Biochemist: The target is a lysozyme from Gammaproteobacteria, and the binder is a 90-residue miniprotein.

Target sequence: MLRIDVRDAEACISANVNVPLTQNQFDALVSFIFNLGCGHFSTSTLLRKLNARDYSGAAEEFPRWVKAGGIIMPGLVRRRQYEYELL

Starting design: SLERQRRMKELLELLIRYQNDPERASEIAQEIFDLIFEAEDEDLEVMLREAEEALKKTTNKTARGYIFFFLFILDVRIEEMKERQAAAAQ

The predicted pose of the binder on its target:
Amino acid sequence: MLRIDVRDAEACISANVNVPLTQNQFDALVSFIFNLGCGHFSTSTLLRKLNARDYSGAAEEFPRWVKAGGIIMPGLVRRRQYEYELL
Amino acid sequence: SLERQRRMKELLELLIRYQNDPERASEIAQEIFDLIFEAEDEDLEVMLREAEEALKKTTNKTARGYIFFFLFILDVRIEEMKERQAAAAQ
């Protein structure tokens, strides 16, 4: 896993997030980006909901990213997505 | 409720205890997510304080990552509560 310093995470947030963040929200996104990368964050449903000012909907996305060894990949969501893509 | 608040503290202690066991840590984190989403307004400030205290007790990247996610959710829930209270006061 590539290490991402704080400047890289800040650049990712600055480039992708269009809404105000509290310090706690900012720190959570930094942790997301360190563990999963900016590419994954930039295409996430979490980001889309956040930029729509749906903070509650964005908050509900975090459990989907909890995974062994750090942040869990959303296994349930990926299986549903795989199933839809096969249709 | 005091039961929900006690459970939050217990689960955070377990998360830190098992922070080097990724499978168990993720299971505990899922229980904490559920607890936070089920929380009533009266629970939110206590849960926030407990999560902030837990953050001080660990340097483990995994545990801190989970706790930051909990803090994000709690901030959202508390802001929503304050908006409802402000609207009701008008």
């Amino acid at each position: 896993m590539l290490r991402i310093d704080v400047r890289d995470a800040e650049a990712c947030i600055s480039a992708n997030v269009n809404v105000p963040l509290t310090q706690n929200q900012f720190d959570a996104l930094v942790s997301f980006i360190f563990n999963l990368g900016c590419g994954h964050f930039s295409t996430s449903t979490l980001l889309r909901k956040l930029n729509a000012r749906d903070y509650s909907g964005a908050a509900e996305e975090f459990p989907r990213w909890v995974k062994a060894g750090g942040i869990i990949m959303p296994g349930l969501v990926r299986r549903r997505q795989y199933e839809y893509e096969l249709l | 409720s005091l039961e929900r608040q006690r459970r939050m503290k217990e689960l955070l202690e377990l998360l830190i205890r098992y922070q080097n066991d990724p499978e168990r840590a993720s299971e505990i984190a899922q229980e904490i997510f559920d607890l936070i989403f089920e929380a009533e307004d009266e629970d939110l400030e206590v849960m926030l304080r407990e999560a902030e205290e837990a953050l001080k007790k660990t340097t483990n990247k995994t545990a801190r990552g989970y706790i930051f996610f909990f803090l994000f959710i709690l901030d959202v829930r508390i802001e929503e509560m304050k908006e409802r209270q402000a609207a009701a006061a008008q």

How do they sit together?

Structural biologist: Binder helices 2 and 4 lie against a largely helical face of the target. Helix 2 covers the area around target Pro63, while helix 4 reaches from target Val66 across Ala28 to Thr22 and Ser56. All structures and binding changes here are computational predictions, unconfirmed by measurement.

Biochemist: Take the binder's Phe68→Leu, in helix 4. The ring rests on target Asp27 and Ala28.

Structural biologist: Predicted affinity rises sharply. Leucine keeps both contacts, and binder Phe72 now reaches target Leu29, although binder Glu80 loses its hydrogen bond to target Ser56. A smaller side chain may let the helix settle closer. This becomes the working design.

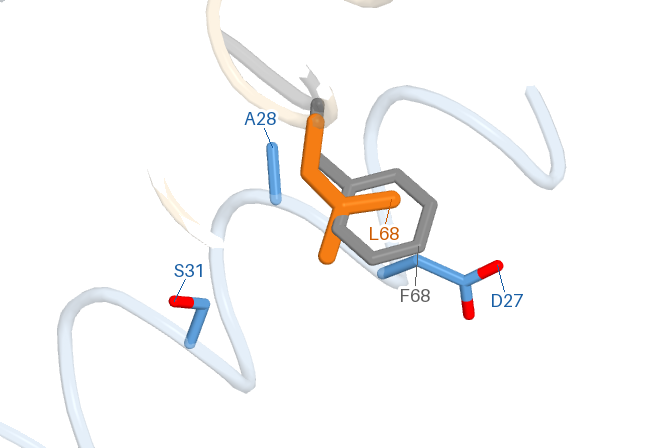
Phe68→Leu beside target Asp27, Ala28 and Ser31, with the old side chain gray, the new one orange and target residues blue. Only one of the repeated predictions is pictured each time, with dashes for its possible hydrogen bonds; a bond that most other predictions lack is treated as absent in the text.

Biochemist: What about Ile36→Leu, in helix 2, with no lasting target contact?

Structural biologist: It underperforms in silico and is dropped. Leucine makes no stable contact either, but binder Phe69 loses target Ile71 and binder Ile73 loses target Ala59. Altered internal packing may shift helix 4.

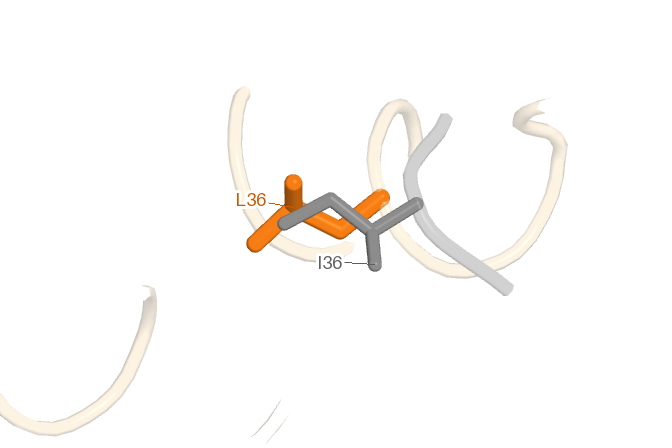
Ile36→Leu, with no target residue near enough to draw.

Biochemist: And Tyr66→His/Phe72→Leu, in helix 4? Tyr66 touches target Val66, and Phe72 nestles among target Gln25, Ala28, Leu29, Ala59 and Phe62.

Structural biologist: The pair is predicted to diminish binding greatly, leaving no reliable placement. Leucine may underfill that hollow, though histidine could also be responsible.

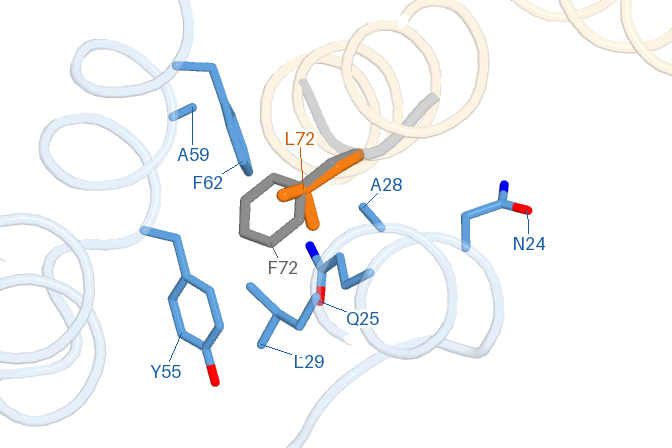
Phe72→Leu overlaid on the earlier pose, near target Ala28, Leu29 and Phe62.

Biochemist: Phe33→Tyr/Phe37→Tyr adds hydroxyls in helix 2. Phe33 meets target Phe62, Pro63 and Val66, and Phe37 meets target Ala59, Glu60 and Pro63.

Structural biologist: Predicted affinity falls steeply, and the binding mode becomes uncertain. Burying a hydroxyl without a hydrogen-bond partner is costly, which might apply at either position.

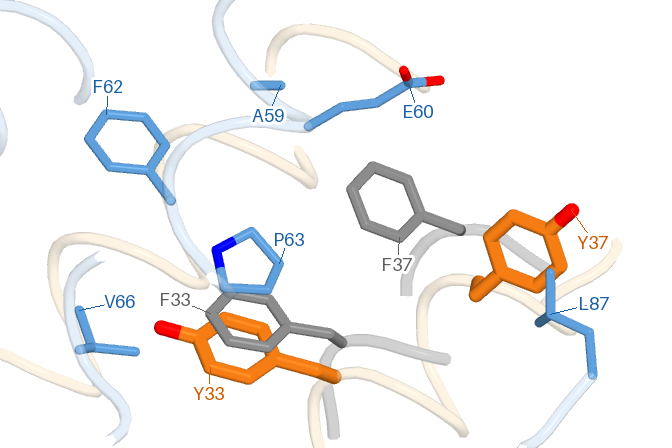
Phe33→Tyr/Phe37→Tyr near target Glu60, Phe62, Pro63 and Val66.

Biochemist: How does Phe33→Leu/Ile73→Phe fare? It removes the ring beside target Pro63 and adds one where helix 4 touches target Ala59.

Structural biologist: This candidate underperforms badly in silico, with no dependable arrangement. Leucine could leave a gap, or the new ring could crowd the interface.

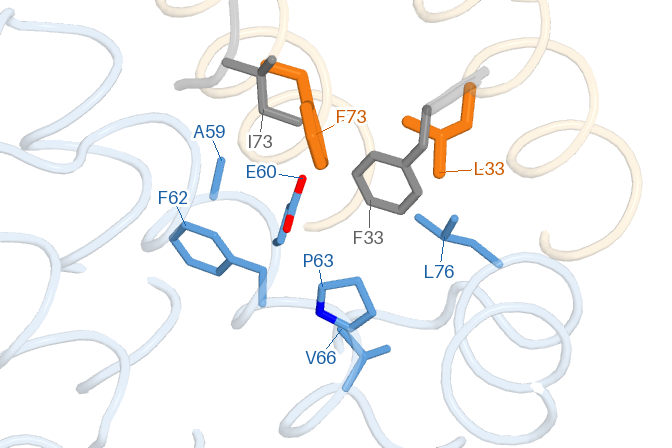
Phe33→Leu/Ile73→Phe near target Ala59, Phe62, Pro63 and Val66.

Biochemist: Consider Phe69→Ala. That helix 4 ring lies against target Ala28, Phe32, Phe62 and Ile71.

Structural biologist: Predicted affinity falls a long way. Alanine retains only target Phe62, and the binder shifts position. A methyl group apparently cannot span this hydrophobic patch as the ring does.

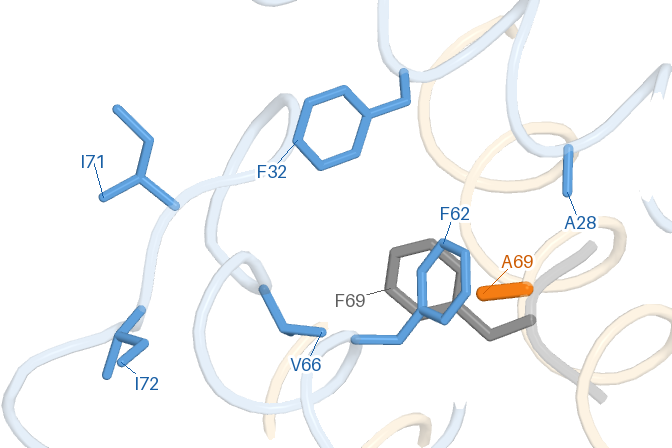
Phe69→Ala near target Ala28, Phe32, Phe62 and Ile71.

Biochemist: What of Leu48→Ile, where helix 3 just grazes target Asn24?

Structural biologist: It is predicted to diminish binding severely. Isoleucine holds no lasting target contact, while binder Glu80 regains its hydrogen bond to target Ser56. The contacts don't explain so large a loss; branching nearer the backbone might disturb the binder's own packing.

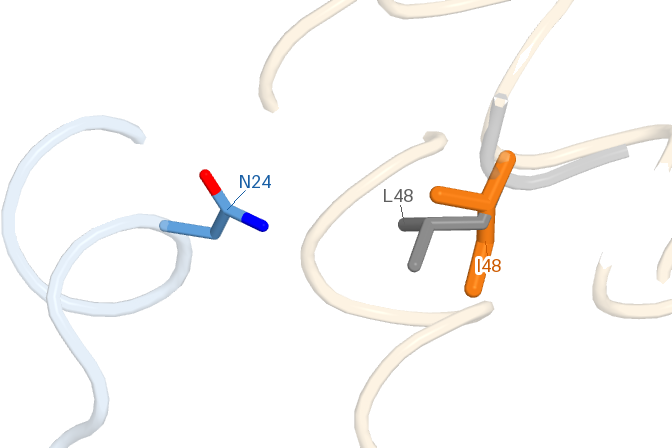
Leu48→Ile near target Asn24.

Biochemist: And Phe69→Arg/Asp75→Glu? Phe69 covers the patch around target Phe32, while Asp75, also in helix 4, hydrogen-bonds to target Thr22 and Asn24.

Structural biologist: The candidate underperforms heavily in silico, and its position is unresolved. Arginine would bring charge into a greasy patch, and the longer glutamate might overshoot its partners. Their effects can't be separated.

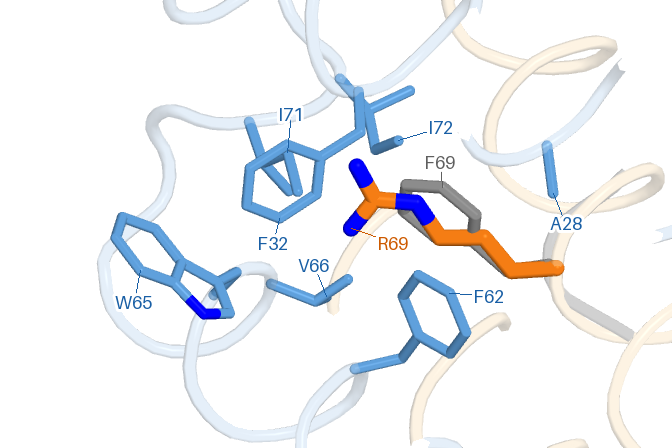
Phe69→Arg overlaid on the earlier pose, near target Phe32, Phe62 and Ile71.

Biochemist: Leu71→Gln/Phe72→Arg makes neighbors in helix 4 polar. Leu71 leans on target Asn24, and Phe72 occupies the hollow by target Leu29.

Structural biologist: Predicted affinity falls drastically, with no trustworthy complex. Lost hydrophobic burial is a plausible cause, at either site or both.

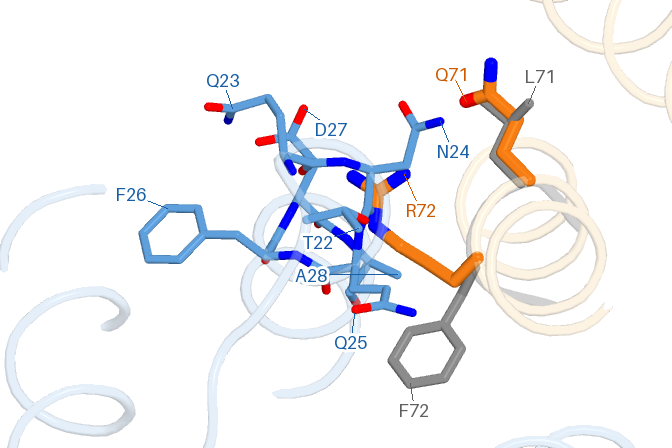
Leu71→Gln/Phe72→Arg overlaid on the earlier pose, near target Asn24, Gln25 and Ala28.

Biochemist: What does Phe33→Asp do alone, where the ring meets target Phe62, Pro63 and Val66?

Structural biologist: It is predicted to diminish binding sharply, and no clear docking emerges. These nonpolar partners probably need a broad hydrophobic surface, and they offer nothing to compensate a buried carboxylate.

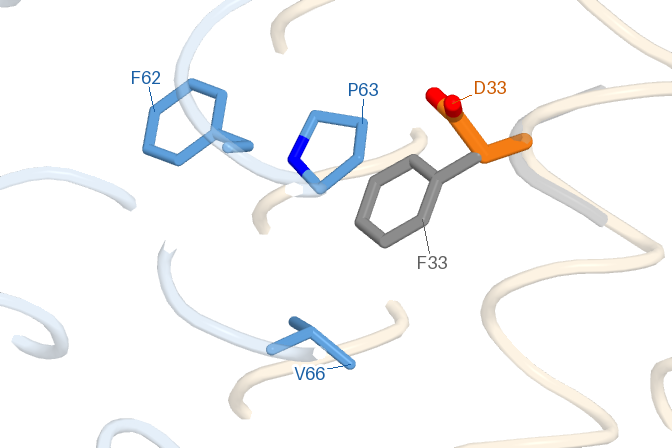
Phe33→Asp overlaid on the earlier pose, near target Phe62, Pro63 and Val66.

Biochemist: And Phe37→Met, replacing the ring over target Ala59, Glu60 and Pro63?

Structural biologist: Predicted affinity falls markedly, and the binder can't be placed with confidence. Methionine is hydrophobic too, so the ring's flat, rigid shape seems to matter.

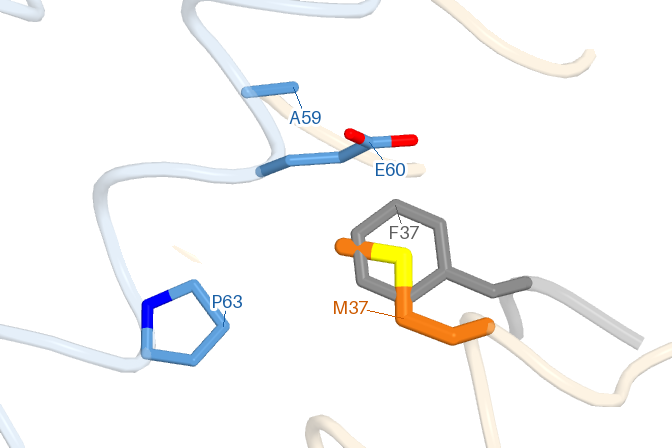
Phe37→Met near target Ala59, Glu60 and Pro63.

Biochemist: Take Phe37→Tyr/Glu80→Asp. It alters that same ring and shortens a helix 4 acid that brushes target Ser56.

Structural biologist: This underperforms by a wide margin in silico, with no settled orientation. Both candidates containing Tyr37 do poorly, which casts suspicion on the hydroxyl, but neither isolates it.

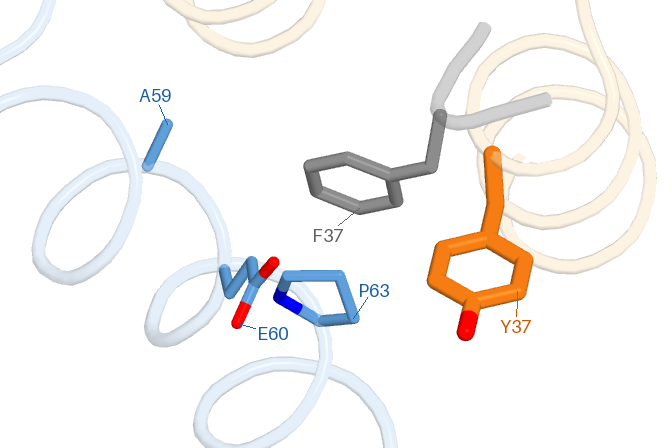
Phe37→Tyr near target Ala59, Glu60 and Pro63.

Biochemist: What about Asp75→Tyr, at the acid hydrogen-bonded to target Thr22 and Asn24?

Structural biologist: Predicted affinity falls steeply, leaving the geometry in doubt. A bulky ring probably cannot reproduce the short-range hydrogen bonds of a compact carboxylate.

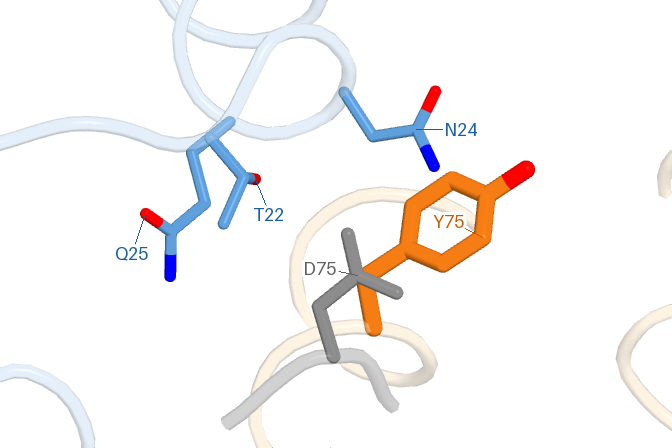
Asp75→Tyr near target Thr22, Asn24 and Gln25.

Biochemist: And Gln30→Arg/Phe33→Asn, in helix 2? Gln30 hydrogen-bonds to the backbone of target Pro63 and touches target Lys67, while Phe33 covers the adjoining nonpolar patch.

Structural biologist: Together they are predicted to diminish binding greatly, with no convincing fit. Asparagine gives up the ring's hydrophobic surface, and arginine might repel target Lys67. Either could contribute.

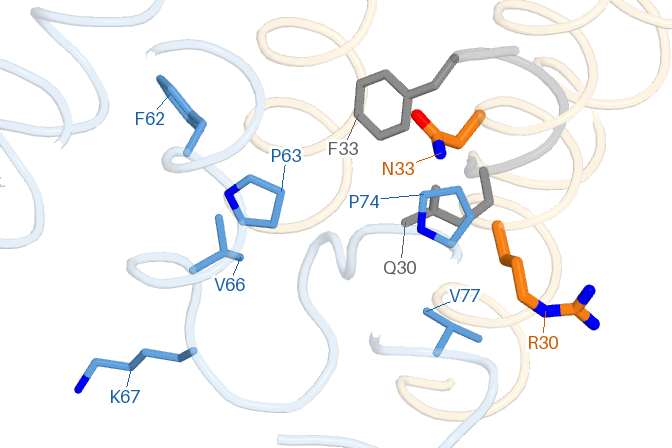
Gln30→Arg/Phe33→Asn near target Phe62, Pro63, Val66 and Lys67.

Biochemist: How about Ala51→Ser/Glu52→Gln, in helix 3? Neither original residue stays in contact with the target.

Structural biologist: The pair outperforms in silico and joins Leu68 in the working design. Gln52 lightly touches target Asn24, Ser51 makes no lasting contact, and binder Phe69 loses target Ile71. That hardly explains the gain. Removing a negative charge might help, but neither change can be credited alone.

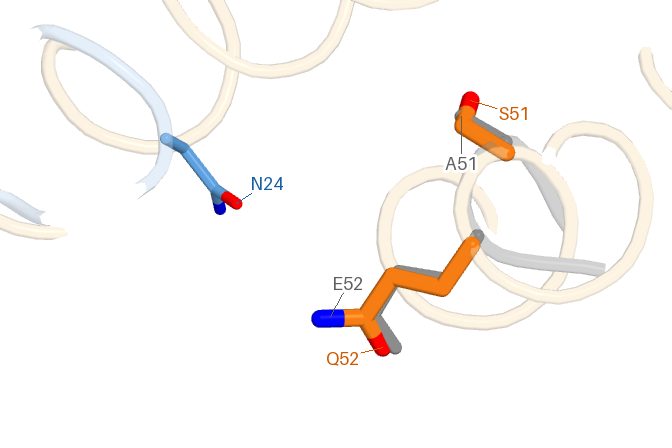
Ala51→Ser/Glu52→Gln near target Asn24.

Biochemist: Consider Glu23→Asp/Phe72→Met. Glu23, in helix 2, skims target Ile71, and Phe72 fills the hollow by target Ala28 and Leu29.

Structural biologist: Predicted affinity falls far below that of the working design, and the placement is unreliable. As with leucine and arginine at binder position 72, losing the ring is the likely cause, though each comes with another change.

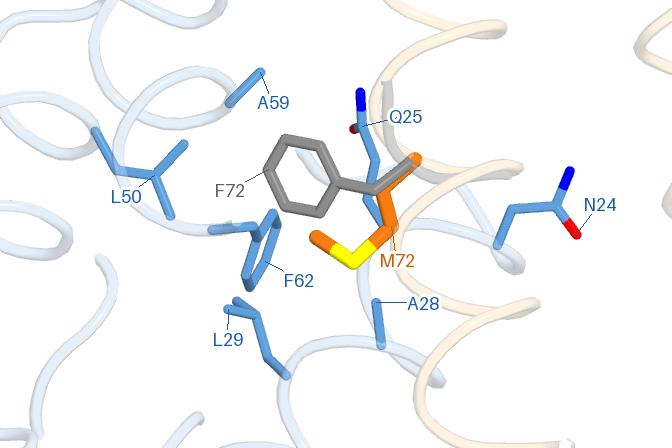
Phe72→Met overlaid on the earlier pose, near target Ala28, Leu29 and Phe62.

Biochemist: And Phe37→His/Lys61→Arg? Phe37 rests on target Glu60 and Pro63, while Lys61, in helix 4, makes glancing contact with target Phe34, Ile72 and Pro74.

Structural biologist: It underperforms severely in silico, with no well-defined complex. Histidine's smaller, more polar ring may cover target Pro63 poorly, although arginine could share the blame.

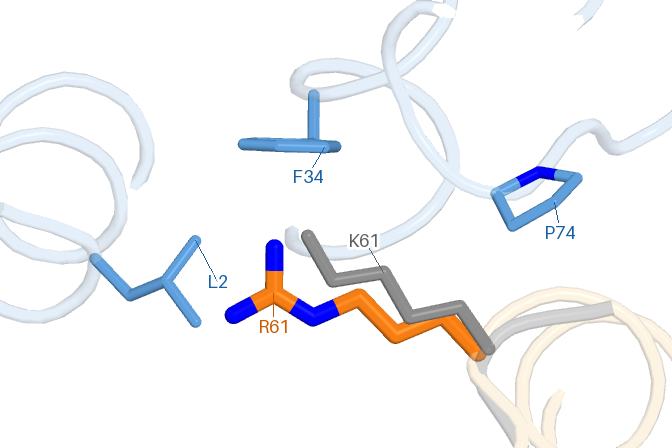
Lys61→Arg overlaid on the earlier pose, near target Leu2, Phe34 and Pro74.

Biochemist: Which design comes out best overall?

Structural biologist: The one carrying Ala51→Ser/Glu52→Gln/Phe68→Leu, which far outperforms the start in silico and has a confidently modelled interface.

Final design: SLERQRRMKELLELLIRYQNDPERASEIAQEIFDLIFEAEDEDLEVMLRESQEALKKTTNKTARGYILFFLFILDVRIEEMKERQAAAAQ

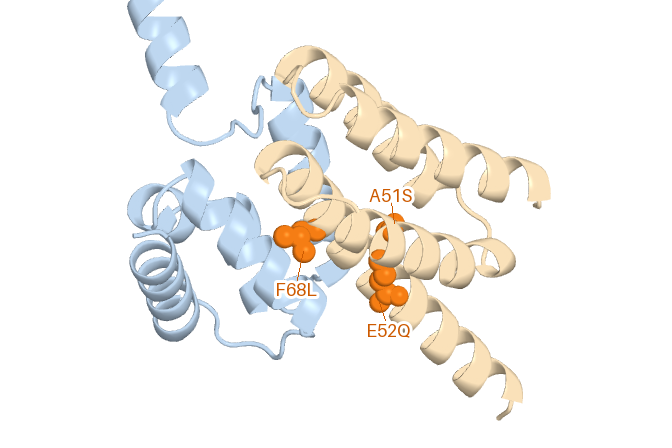
The final complex, target pale blue and binder pale orange, with side chains that differ from the start as orange spheres.

Biochemist: So what does this target want from a binder?

Structural biologist: The predictions favor a hydrophobic center built from phenylalanines. Binder Phe33 and Phe37 cover the surface around target Pro63, binder Phe69 meets target Phe32, Phe62 and Trp65, and binder Phe72 fills the hollow by target Leu29, though its role is inferred only from paired changes. At binder position 68, over target Asp27 and Ala28, leucine is favored over a ring.

At the rim, the predictions favor compact Asp75 hydrogen-bonding to target Thr22 and Asn24, with Ser51 and Gln52 together in helix 3. In the final model, binder Leu71, Ile73 and Val76 add nonpolar packing, and binder Thr62 and Tyr66 hydrogen-bond to the backbone of target Ile72, though their individual worth is untested.

The predictions argue against shrinking the central rings or making them polar, against a bulky ring at binder position 75, and against swapping binder Ile36 or Leu48 for its isomer, even though those residues have little or no contact with the target.